The target is a C_GCAxxG_C_C family protein from Thermodesulfobacteriota.

Target sequence: MPVRSAVHSYTNERLNCAQSILKAFKERNDISSDEISAARKLGGGKADNGTCGALHSALRLLDDPEKKESVRKSFVEVAGSEQCREIRAQNLISCLQCVEVAARFLDKTDR

Starting binder sequence: MSEEEEIELIKEQILIILREFDPGQADDLEHLFRNGLEPTLEEVKEMKREYEEMAKEEEEEEQ

Backbone model:
């Protein structure tokens, strides 16, 4: 259950939002432990263009541009933005909720 | 200082550390501490050690 696994890693395993998504899909997407460790640098809004780390990781795990766009659009509808700074400023959902939402949309799309 | 007081002090130290490099996660952790996340003294000391190590690595990698 990748959604619950992502939330668990974020709340209990000291992983940031980007790492938590990668960890939850590690076996499904054949992600190495080294890739998860490297994703620490993507948290706190440090991904490209200030993108939310959870969204960044979710998009990275999709190959199909149409699936990427679907996940991006669904995420923005709920979170209010792709950018971590704007998500936090609008305060529509928390970073924990961003992890949950990104994992949910990725799981639904990558079926 | 009581064990309970020491736990609360260390929780605050953790939040100060984490807020420096991931303020969103710090806010989430603070909410969890208020709403039922009750680490033991040993657990909160280990958490602090891990966050200190992460913060040190983040500073080194920025240069």
């Amino acid at each position: 259950m990748p959604v619950r696994s992502a939330v668990h890693s974020y709340t209990n395993e000291r992983l940031n939002c980007a790492q938590s998504i990668l960890k939850a899909f590690k076996e499904r997407n054949d992600i190495s432990s080294d890739e998860i460790s490297a994703a620490r640098k993507l948290g706190g809004g440090k991904a490209d263009n200030g993108t939310c780390g959870a969204l960044h990781s979710a998009l990275r795990l999709l190959d199909d541009p149409e699936k990427k766009e679907s996940v991006r659009k669904s995420f923005v509808e709920v979170a209010g933005s792709e950018q971590c700074r704007e998500i936090r400023a609008q305060n529509l959902i928390s970073c924990l909720q961003c992890v949950e939402v990104a994992a949910r949309f990725l799981d639904k799309t990558d079926r | 200082m009581s064990e309970e007081e020491e736990i609360e002090l260390i929780k605050e130290q953790i939040l100060i550390i984490l807020r420096e490099f991931d303020p969103g996660q710090a806010d989430d952790l603070e909410h969890l501490f208020r709403n039922g996340l009750e680490p033991t003294l040993e657990e909160v000391k280990e958490m602090k050690r891990e966050y200190e190590e992460m913060a040190k690595e983040e500073e080194e990698e920025e240069q």

All structures and binding effects described here were predicted from modelled interfaces, and none was measured.

The first variant made the substitution Glu58Leu in helix 3 of the starting minibinder, which served as the initial baseline. Glu58 had formed a salt bridge with target Lys46. Predicted affinity rose, and the variant became the baseline. Leu58 lay against target Arg40 and Lys41 instead. Both have long hydrocarbon stems beneath their charged tips, and covering these was probably worth more than an exposed ion pair.

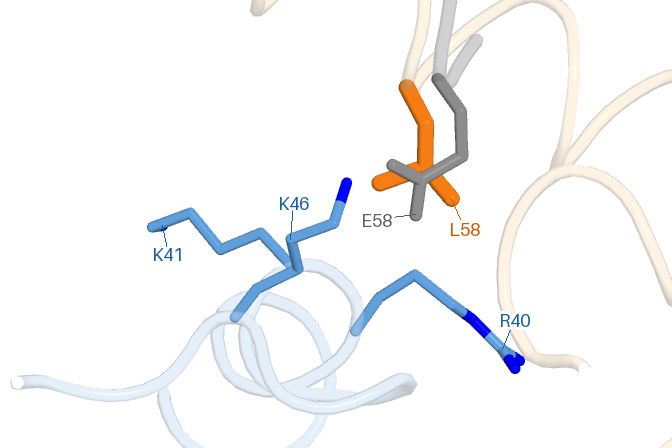
Glu58Leu beside target Arg40, Lys41 and Lys46, with the old side chain in gray, the new one in orange and target residues in blue. Only one of the repeated predictions is pictured each time, with dashes for its possible hydrogen bonds; the discussion ignores those that don't recur across predictions.

Glu50Arg/Glu61Leu replaced two more helix 3 glutamates. Glu50 had rested against target Arg14 in a salt bridge, while Glu61 only grazed target Lys41. The pair was predicted to be severely damaging, and the variant could not be placed reliably on the target. Turning an attraction to Arg14 into a meeting of positive charges was the likelier cause, although neither substitution was tested alone.

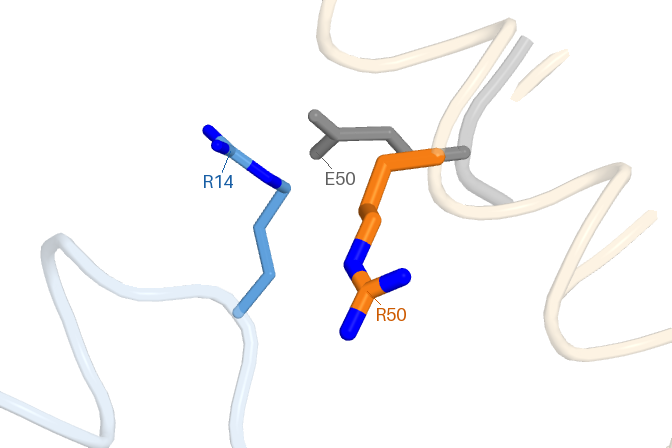
Glu50Arg with target Arg14.

In Asp22Glu/Leu58Val, the binder's loop residue Asp22 had been touching target Gly44, and Leu58 had covered target Arg40 and Lys41. This variant was a poorer predicted binder than the baseline. Glu22 made hydrogen bonds to target Asn16 and the Gly44 backbone and also touched Gly43, but the shorter Val58 reached only Arg40. The lost cover on Lys41 may have outweighed the new bonds, or the longer acid may have fitted the loop less comfortably.

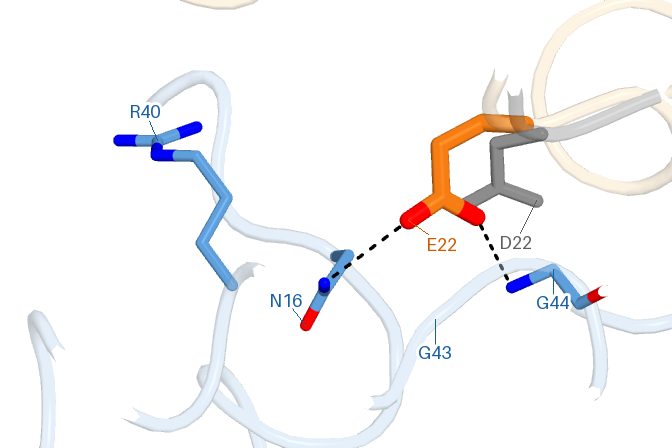
Asp22Glu near target Asn16, Arg40, Gly43 and Gly44.

Phe21Trp/Glu50Tyr changed a helix 1 residue that brushed target Gly43 and Gly44, along with the glutamate paired with target Arg14. Together they were predicted to boost binding, and both entered the baseline. Trp21 remained peripheral, adding a faint contact with target Lys46. Tyr50 lay along Arg14 and hydrogen-bonded to its backbone, which plausibly made up for the salt bridge. Elsewhere, binder Asp22 gained a bond to the Gly44 backbone and Gln25 reached target Asn16, while Leu58 left Arg40 and Glu62 lost its salt bridge to Lys46. With so much shifting, neither substitution could take the credit.

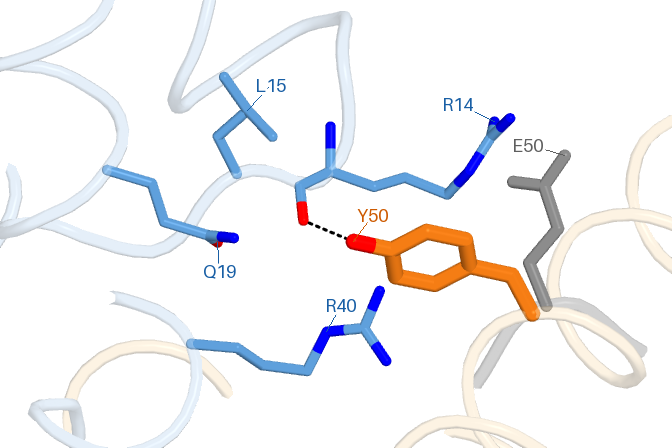
Glu50Tyr among target Arg14, Leu15, Gln19 and Arg40.

Asp28Met/Met54Asp came next. Asp28, in binder helix 2, had nestled against target Tyr10 and Leu96, hydrogen-bonding to the tyrosine and to the leucine's backbone, and Met54 had leaned on target Arg40. Predicted affinity fell sharply, and no dependable binding arrangement emerged. Methionine cannot reproduce a carboxylate's hydrogen bonds, and aspartate offers little nonpolar surface to an arginine stem, so either loss could have been responsible.

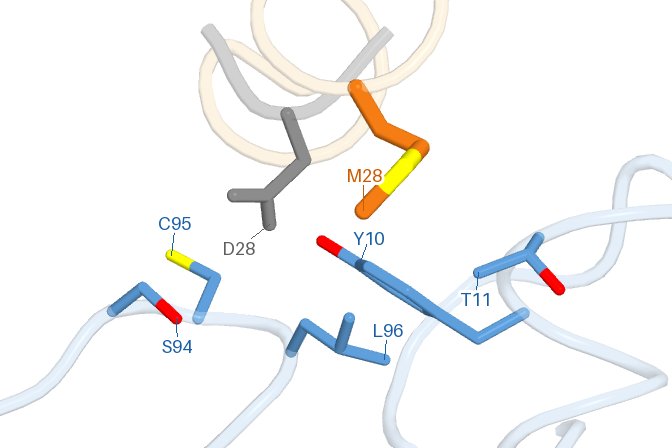
Asp28Met with target Tyr10, Thr11, Ser94, Cys95 and Leu96.

Met47Arg was a single substitution in helix 3, where the methionine had made only glancing contact with target Arg14. It was expected to hurt binding. Arg47 pressed more closely against Arg14 but found no hydrogen-bond partner, and binder Gln25 lost touch with target Asn16. In this setting, the added positive charge apparently had nothing to compensate for it.

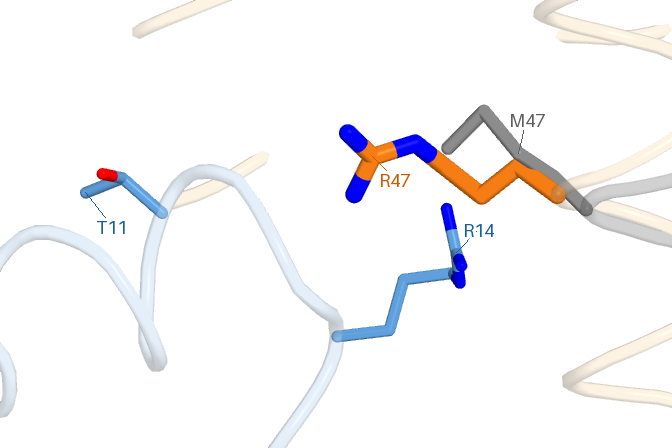
Met47Arg beside target Thr11 and Arg14.

His31Phe/Met47Arg/Tyr50Asp combined that arginine with two other substitutions. His31 had no lasting target contact, Met47 skimmed target Arg14, and Tyr50 held both the side chain and the backbone of Arg14. The combination was predicted to diminish binding. Phe31 stayed clear of the target, Asp50 formed a salt bridge with Arg14, and binder Arg47 and Glu46 both touched that arginine, while binder Tyr51 lost contact with it. The new ion pair may not have repaid the loss of both tyrosine contacts.

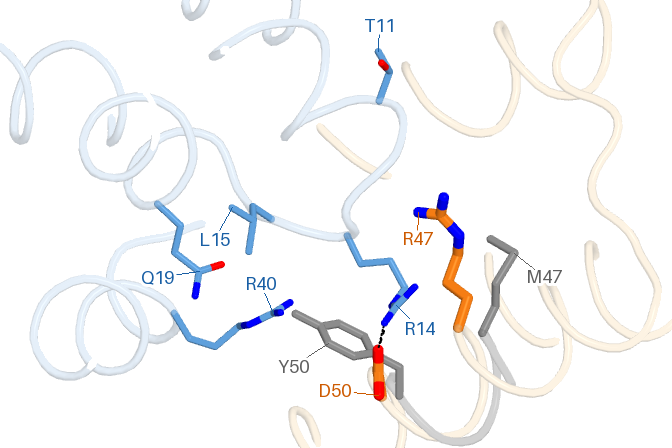
Tyr50Asp and Met47Arg with target Thr11, Arg14, Leu15, Gln19 and Arg40.

Leu32Thr/Tyr50Ser put small hydroxyl-bearing residues in place of the leucine that sat on target Thr11 and the tyrosine bonded to target Arg14. The result was a poorer predicted binder. Ser50 still touched and hydrogen-bonded to Arg14, but Thr32 no longer held Thr11. Binder Leu58 regained target Arg40, whereas Glu57 lost its salt bridge there and Gln25 left target Asn16. Shrinking both side chains probably left too little surface buried.

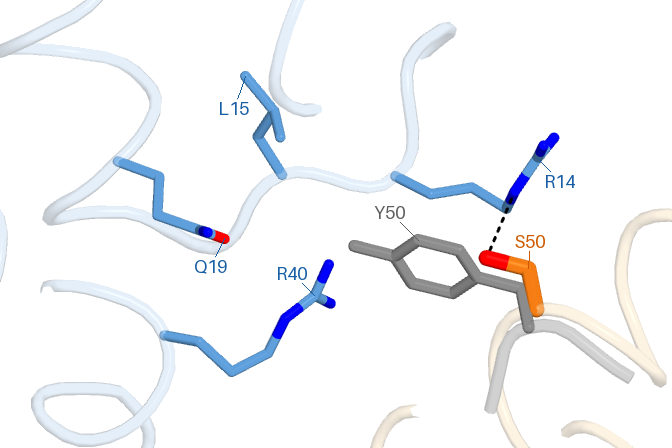
Tyr50Ser among target Arg14, Leu15, Gln19 and Arg40.

Asp22Glu/Leu32Ser revisited two positions. Asp22 by then lay against target Gly43 and Gly44, with a hydrogen bond to the Gly44 backbone, and Leu32 still touched target Thr11. Predicted affinity dropped steeply. Glu22 kept the backbone bond and added a hydrogen bond to target Asn16 and a salt bridge to target Arg40, while Ser32 lost Thr11. Around Arg40, binder Tyr50 and Leu58 gained contact as Glu57 lost its salt bridge. These contacts did not explain so large a fall, although both variants that shortened Leu32 had now fared poorly, as had both carrying Glu22.

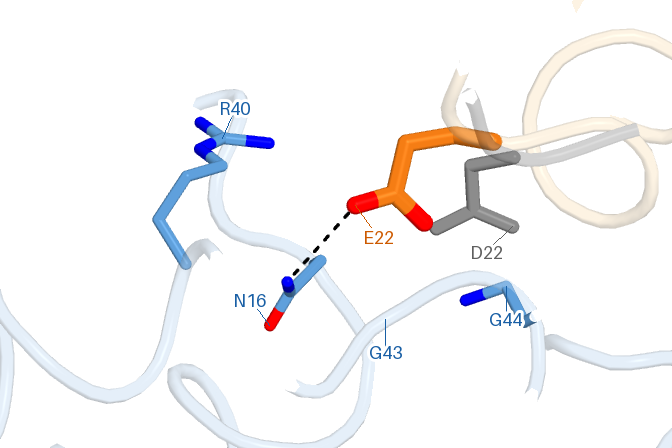
Asp22Glu with target Asn16, Arg40, Gly43 and Gly44.

Asp22Gly/Met54Phe removed the side chain facing target Gly43 and Gly44 and put a ring in place of the methionine on target Arg40. This was a much poorer predicted binder, with no trustworthy placement on the target. Glycine may have loosened the binder's loop, or the rigid phenylalanine may have crowded Arg40; the two effects could not be separated.

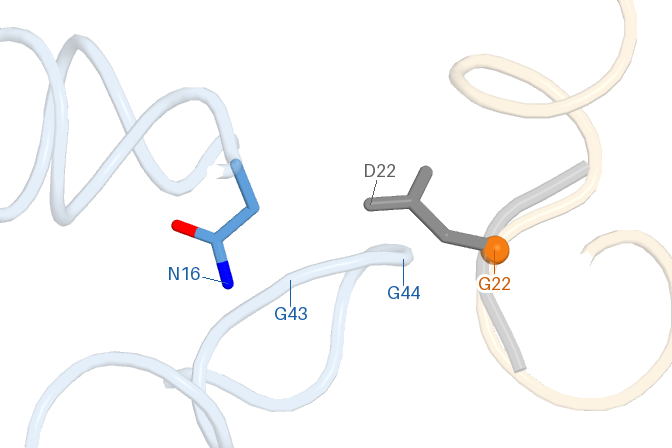
Asp22Gly, overlaid on the baseline's pose, with target Asn16, Gly43 and Gly44.

Tyr50Met/Glu61Asn exchanged the tyrosine bonded to the backbone of target Arg14 and the glutamate at the fringe of target Lys41. The substitutions were predicted to be damaging. Met50 stayed against Arg14 without any polar bond, and Asn61 had no persistent contact. This suggested that nonpolar contact alone was not enough at binder position 50.

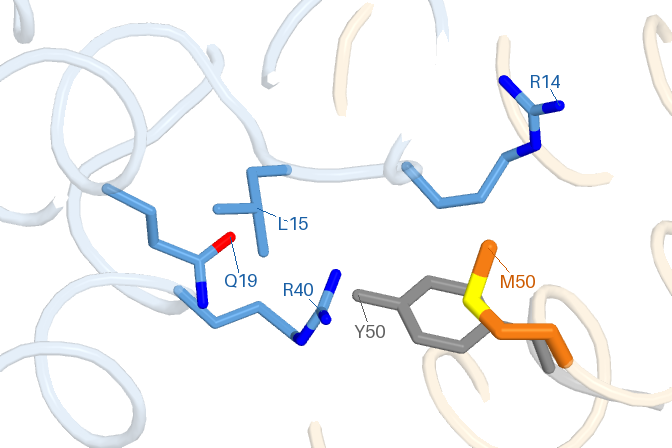
Tyr50Met near target Arg14, Leu15, Gln19 and Arg40.

Tyr50Asp/Met54Ile again replaced the tyrosine on target Arg14, this time together with the methionine on target Arg40. Predicted affinity rose, and this became the baseline. Asp50 formed a salt bridge with Arg14, and Ile54 touched both arginines. Binder Met47 settled against Arg14, Leu58 returned to Arg40, and Gln25 bonded to the backbone of target Tyr10, though its Asn16 contact and the Glu57 salt bridge disappeared. Since Asp50 had also appeared in a poorer variant, its value seemed to depend on its neighbors, perhaps on nonpolar contacts around the ion pair.

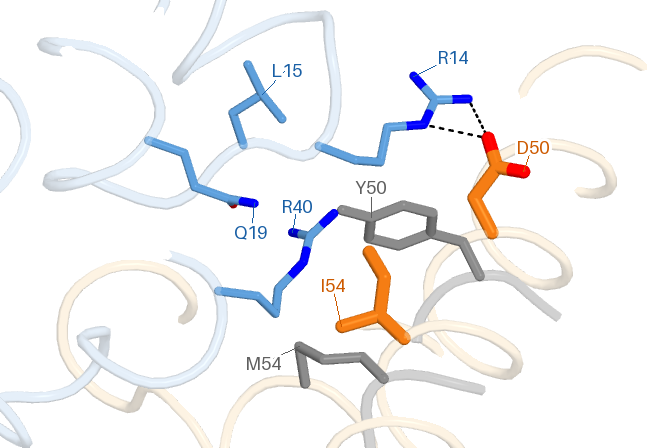
Tyr50Asp and Met54Ile with target Arg14, Leu15, Gln19 and Arg40.

Trp21Phe/Met47Arg restored the original residue at position 21, where tryptophan had lightly touched target Gly43, Gly44 and Lys46, and replaced the methionine now resting on target Arg14. The pair was predicted to be advantageous and was carried forward. Phe21 only brushed the glycines. Arg47 lay against Arg14 despite their like charges and, unlike in earlier variants, hydrogen-bonded to the backbone of target Thr11. That bond may have made the difference, with binder Asp50 easing the repulsion, though Asp50 had not sufficed before and Phe21 could also have contributed.

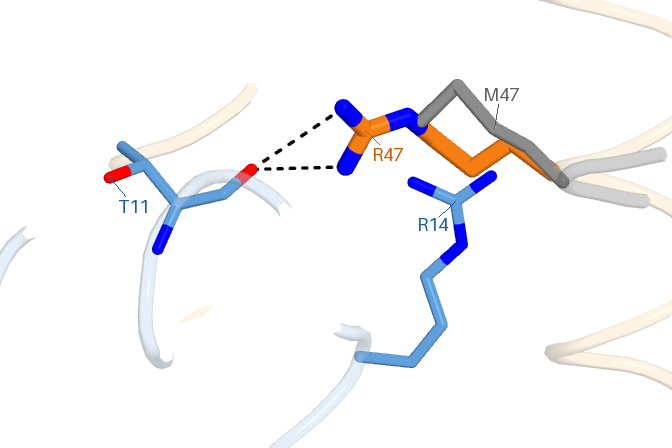
Met47Arg with target Thr11 and Arg14.

Leu9Ile/Leu37Met/Glu61Leu involved outlying binder positions. Neither Leu9 in helix 1 nor Leu37 in a loop had a steady hold on the target, and Glu61 just reached target Lys41. The variant was a better predicted binder, and all three substitutions joined the baseline. Ile9 remained out of contact, Met37 grazed target Thr11, and Leu61 grazed Lys41. These small differences did not account for the gain. Leu61's presence here did, however, point further toward Arg50 as the problem in the earlier Glu50Arg/Glu61Leu variant.

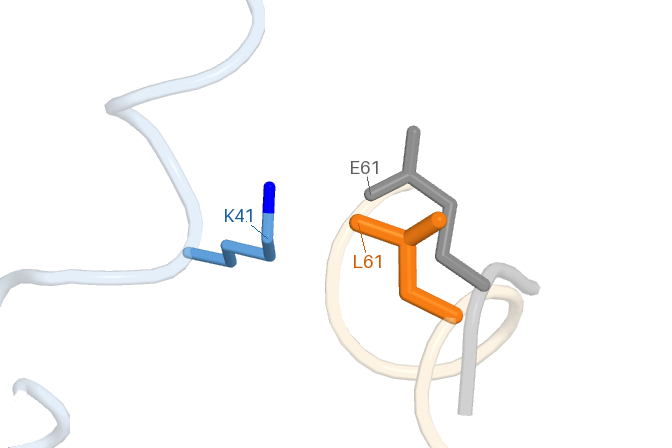
Glu61Leu beside target Lys41.

Leu58Glu returned the starting residue to the position where leucine covered target Arg40 and Lys41. Predicted affinity fell. Glu58 recovered its salt bridge to target Lys46 and still touched Arg40, but lost Lys41. Tested alone in both directions, this exchange consistently favored leucine, probably for its nonpolar cover of those side chains.

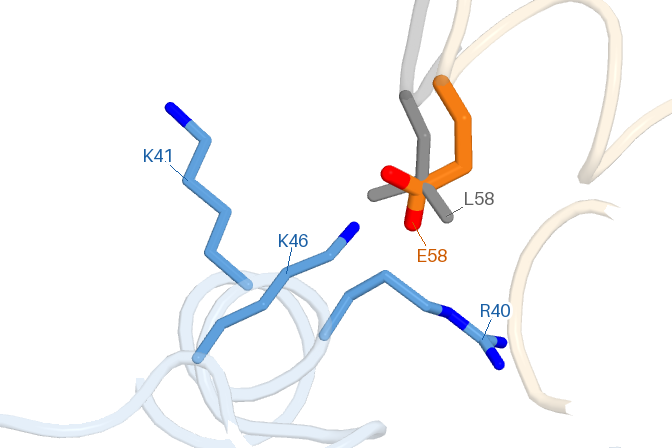
Leu58Glu with target Arg40, Lys41 and Lys46.

Leu15Val/Arg47Met/Ile54Met altered the binder's Leu15, which had no regular target contact, the arginine bonded to target Thr11, and the isoleucine on target Arg40. The set was expected to hurt binding. Val15 stayed out of the interface, Met47 touched target Arg14, and Met54 touched both Arg14 and Arg40. Binder Glu46 gained a salt bridge to Arg14 and Asp22 touched target Gly44, but the Thr11 backbone bond was gone. Its loss was a plausible cause, though not an isolated one.

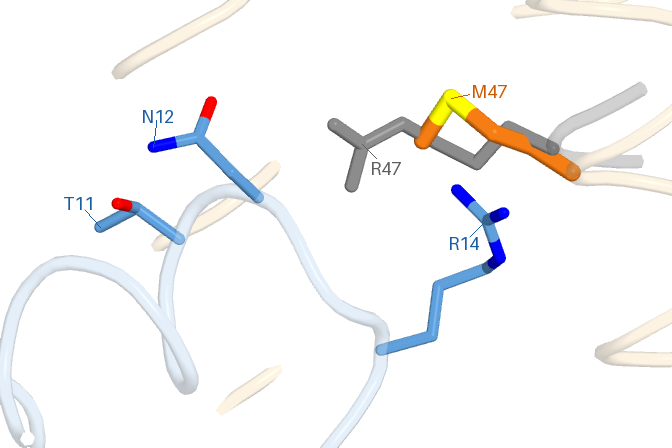
Arg47Met near target Thr11, Asn12 and Arg14.

Gln25Glu swapped an amide for an acid in binder helix 2. Gln25 had lain against target Tyr10 and hydrogen-bonded to the backbones of target Tyr10 and Leu15. The substitution was predicted to diminish binding greatly. Glu25 touched Tyr10 and target Asn16 and formed a salt bridge with target Arg40, but both backbone bonds vanished. Binder Asp22 gained a bond to target Gly44, while Pro23 left target Arg88 and Asp28 left target Cys95. Glutamine can donate hydrogen bonds where charged glutamate cannot, and losing that ability probably unseated this end of the helix.

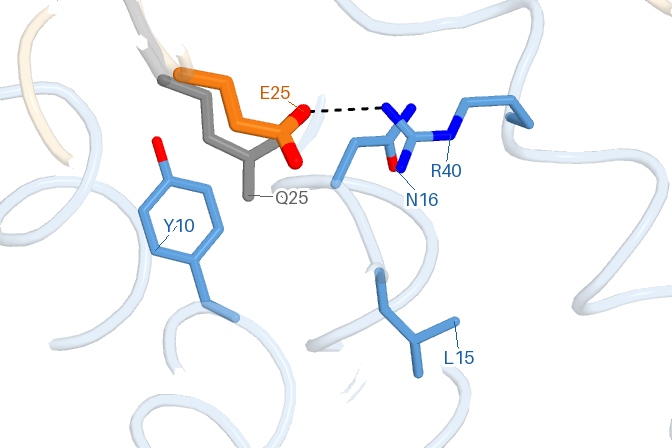
Gln25Glu among target Tyr10, Leu15, Asn16 and Arg40.

The best design overall was the baseline reached with Leu9Ile/Leu37Met/Glu61Leu. It differed from the start by Leu9Ile/Leu37Met/Met47Arg/Glu50Asp/Met54Ile/Glu58Leu/Glu61Leu and was a far better predicted binder, with a confidently modelled interface.

Final binder sequence: MSEEEEIEIIKEQILIILREFDPGQADDLEHLFRNGMEPTLEEVKERKRDYEEIAKELEELEQ

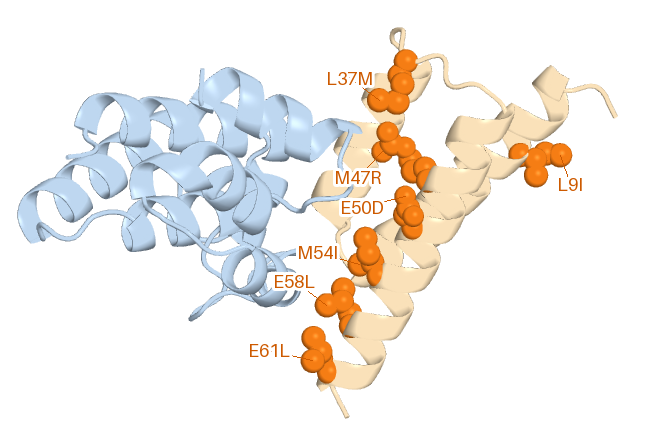
The final complex, with the target in pale blue, the binder in pale orange and side chains that differ from the start as orange spheres.

On binder helix 2, the predictions favored keeping the starting contacts. The clearest need was the amide of Gln25, bonded to the backbones of target Tyr10 and Leu15. Asp28 against target Tyr10, Cys95 and Leu96, and Leu32 on target Thr11, also seemed worth preserving, though they were only changed alongside other residues. Pro23 and Asp27 met target Arg88 and were never varied.

On helix 3, the predictions favored surrounding target Arg14 with Tyr51 and a polar partner at position 50, aspartate in the best design. Arg47 was favored only when it also bonded to the backbone of target Thr11. Aliphatic side chains, Ile54 and especially Leu58, suited the stems of target Arg40 and Lys41.

The predictions argued against an acid at binder positions 25 and 58 and, less directly, against arginine at 50, small polar residues at 32, aspartate or phenylalanine at 54, and replacing Asp22. Although this target surface is rich in positive charge, new salt bridges were no reliable guide to predicted affinity when they cost backbone hydrogen bonds or nonpolar contact.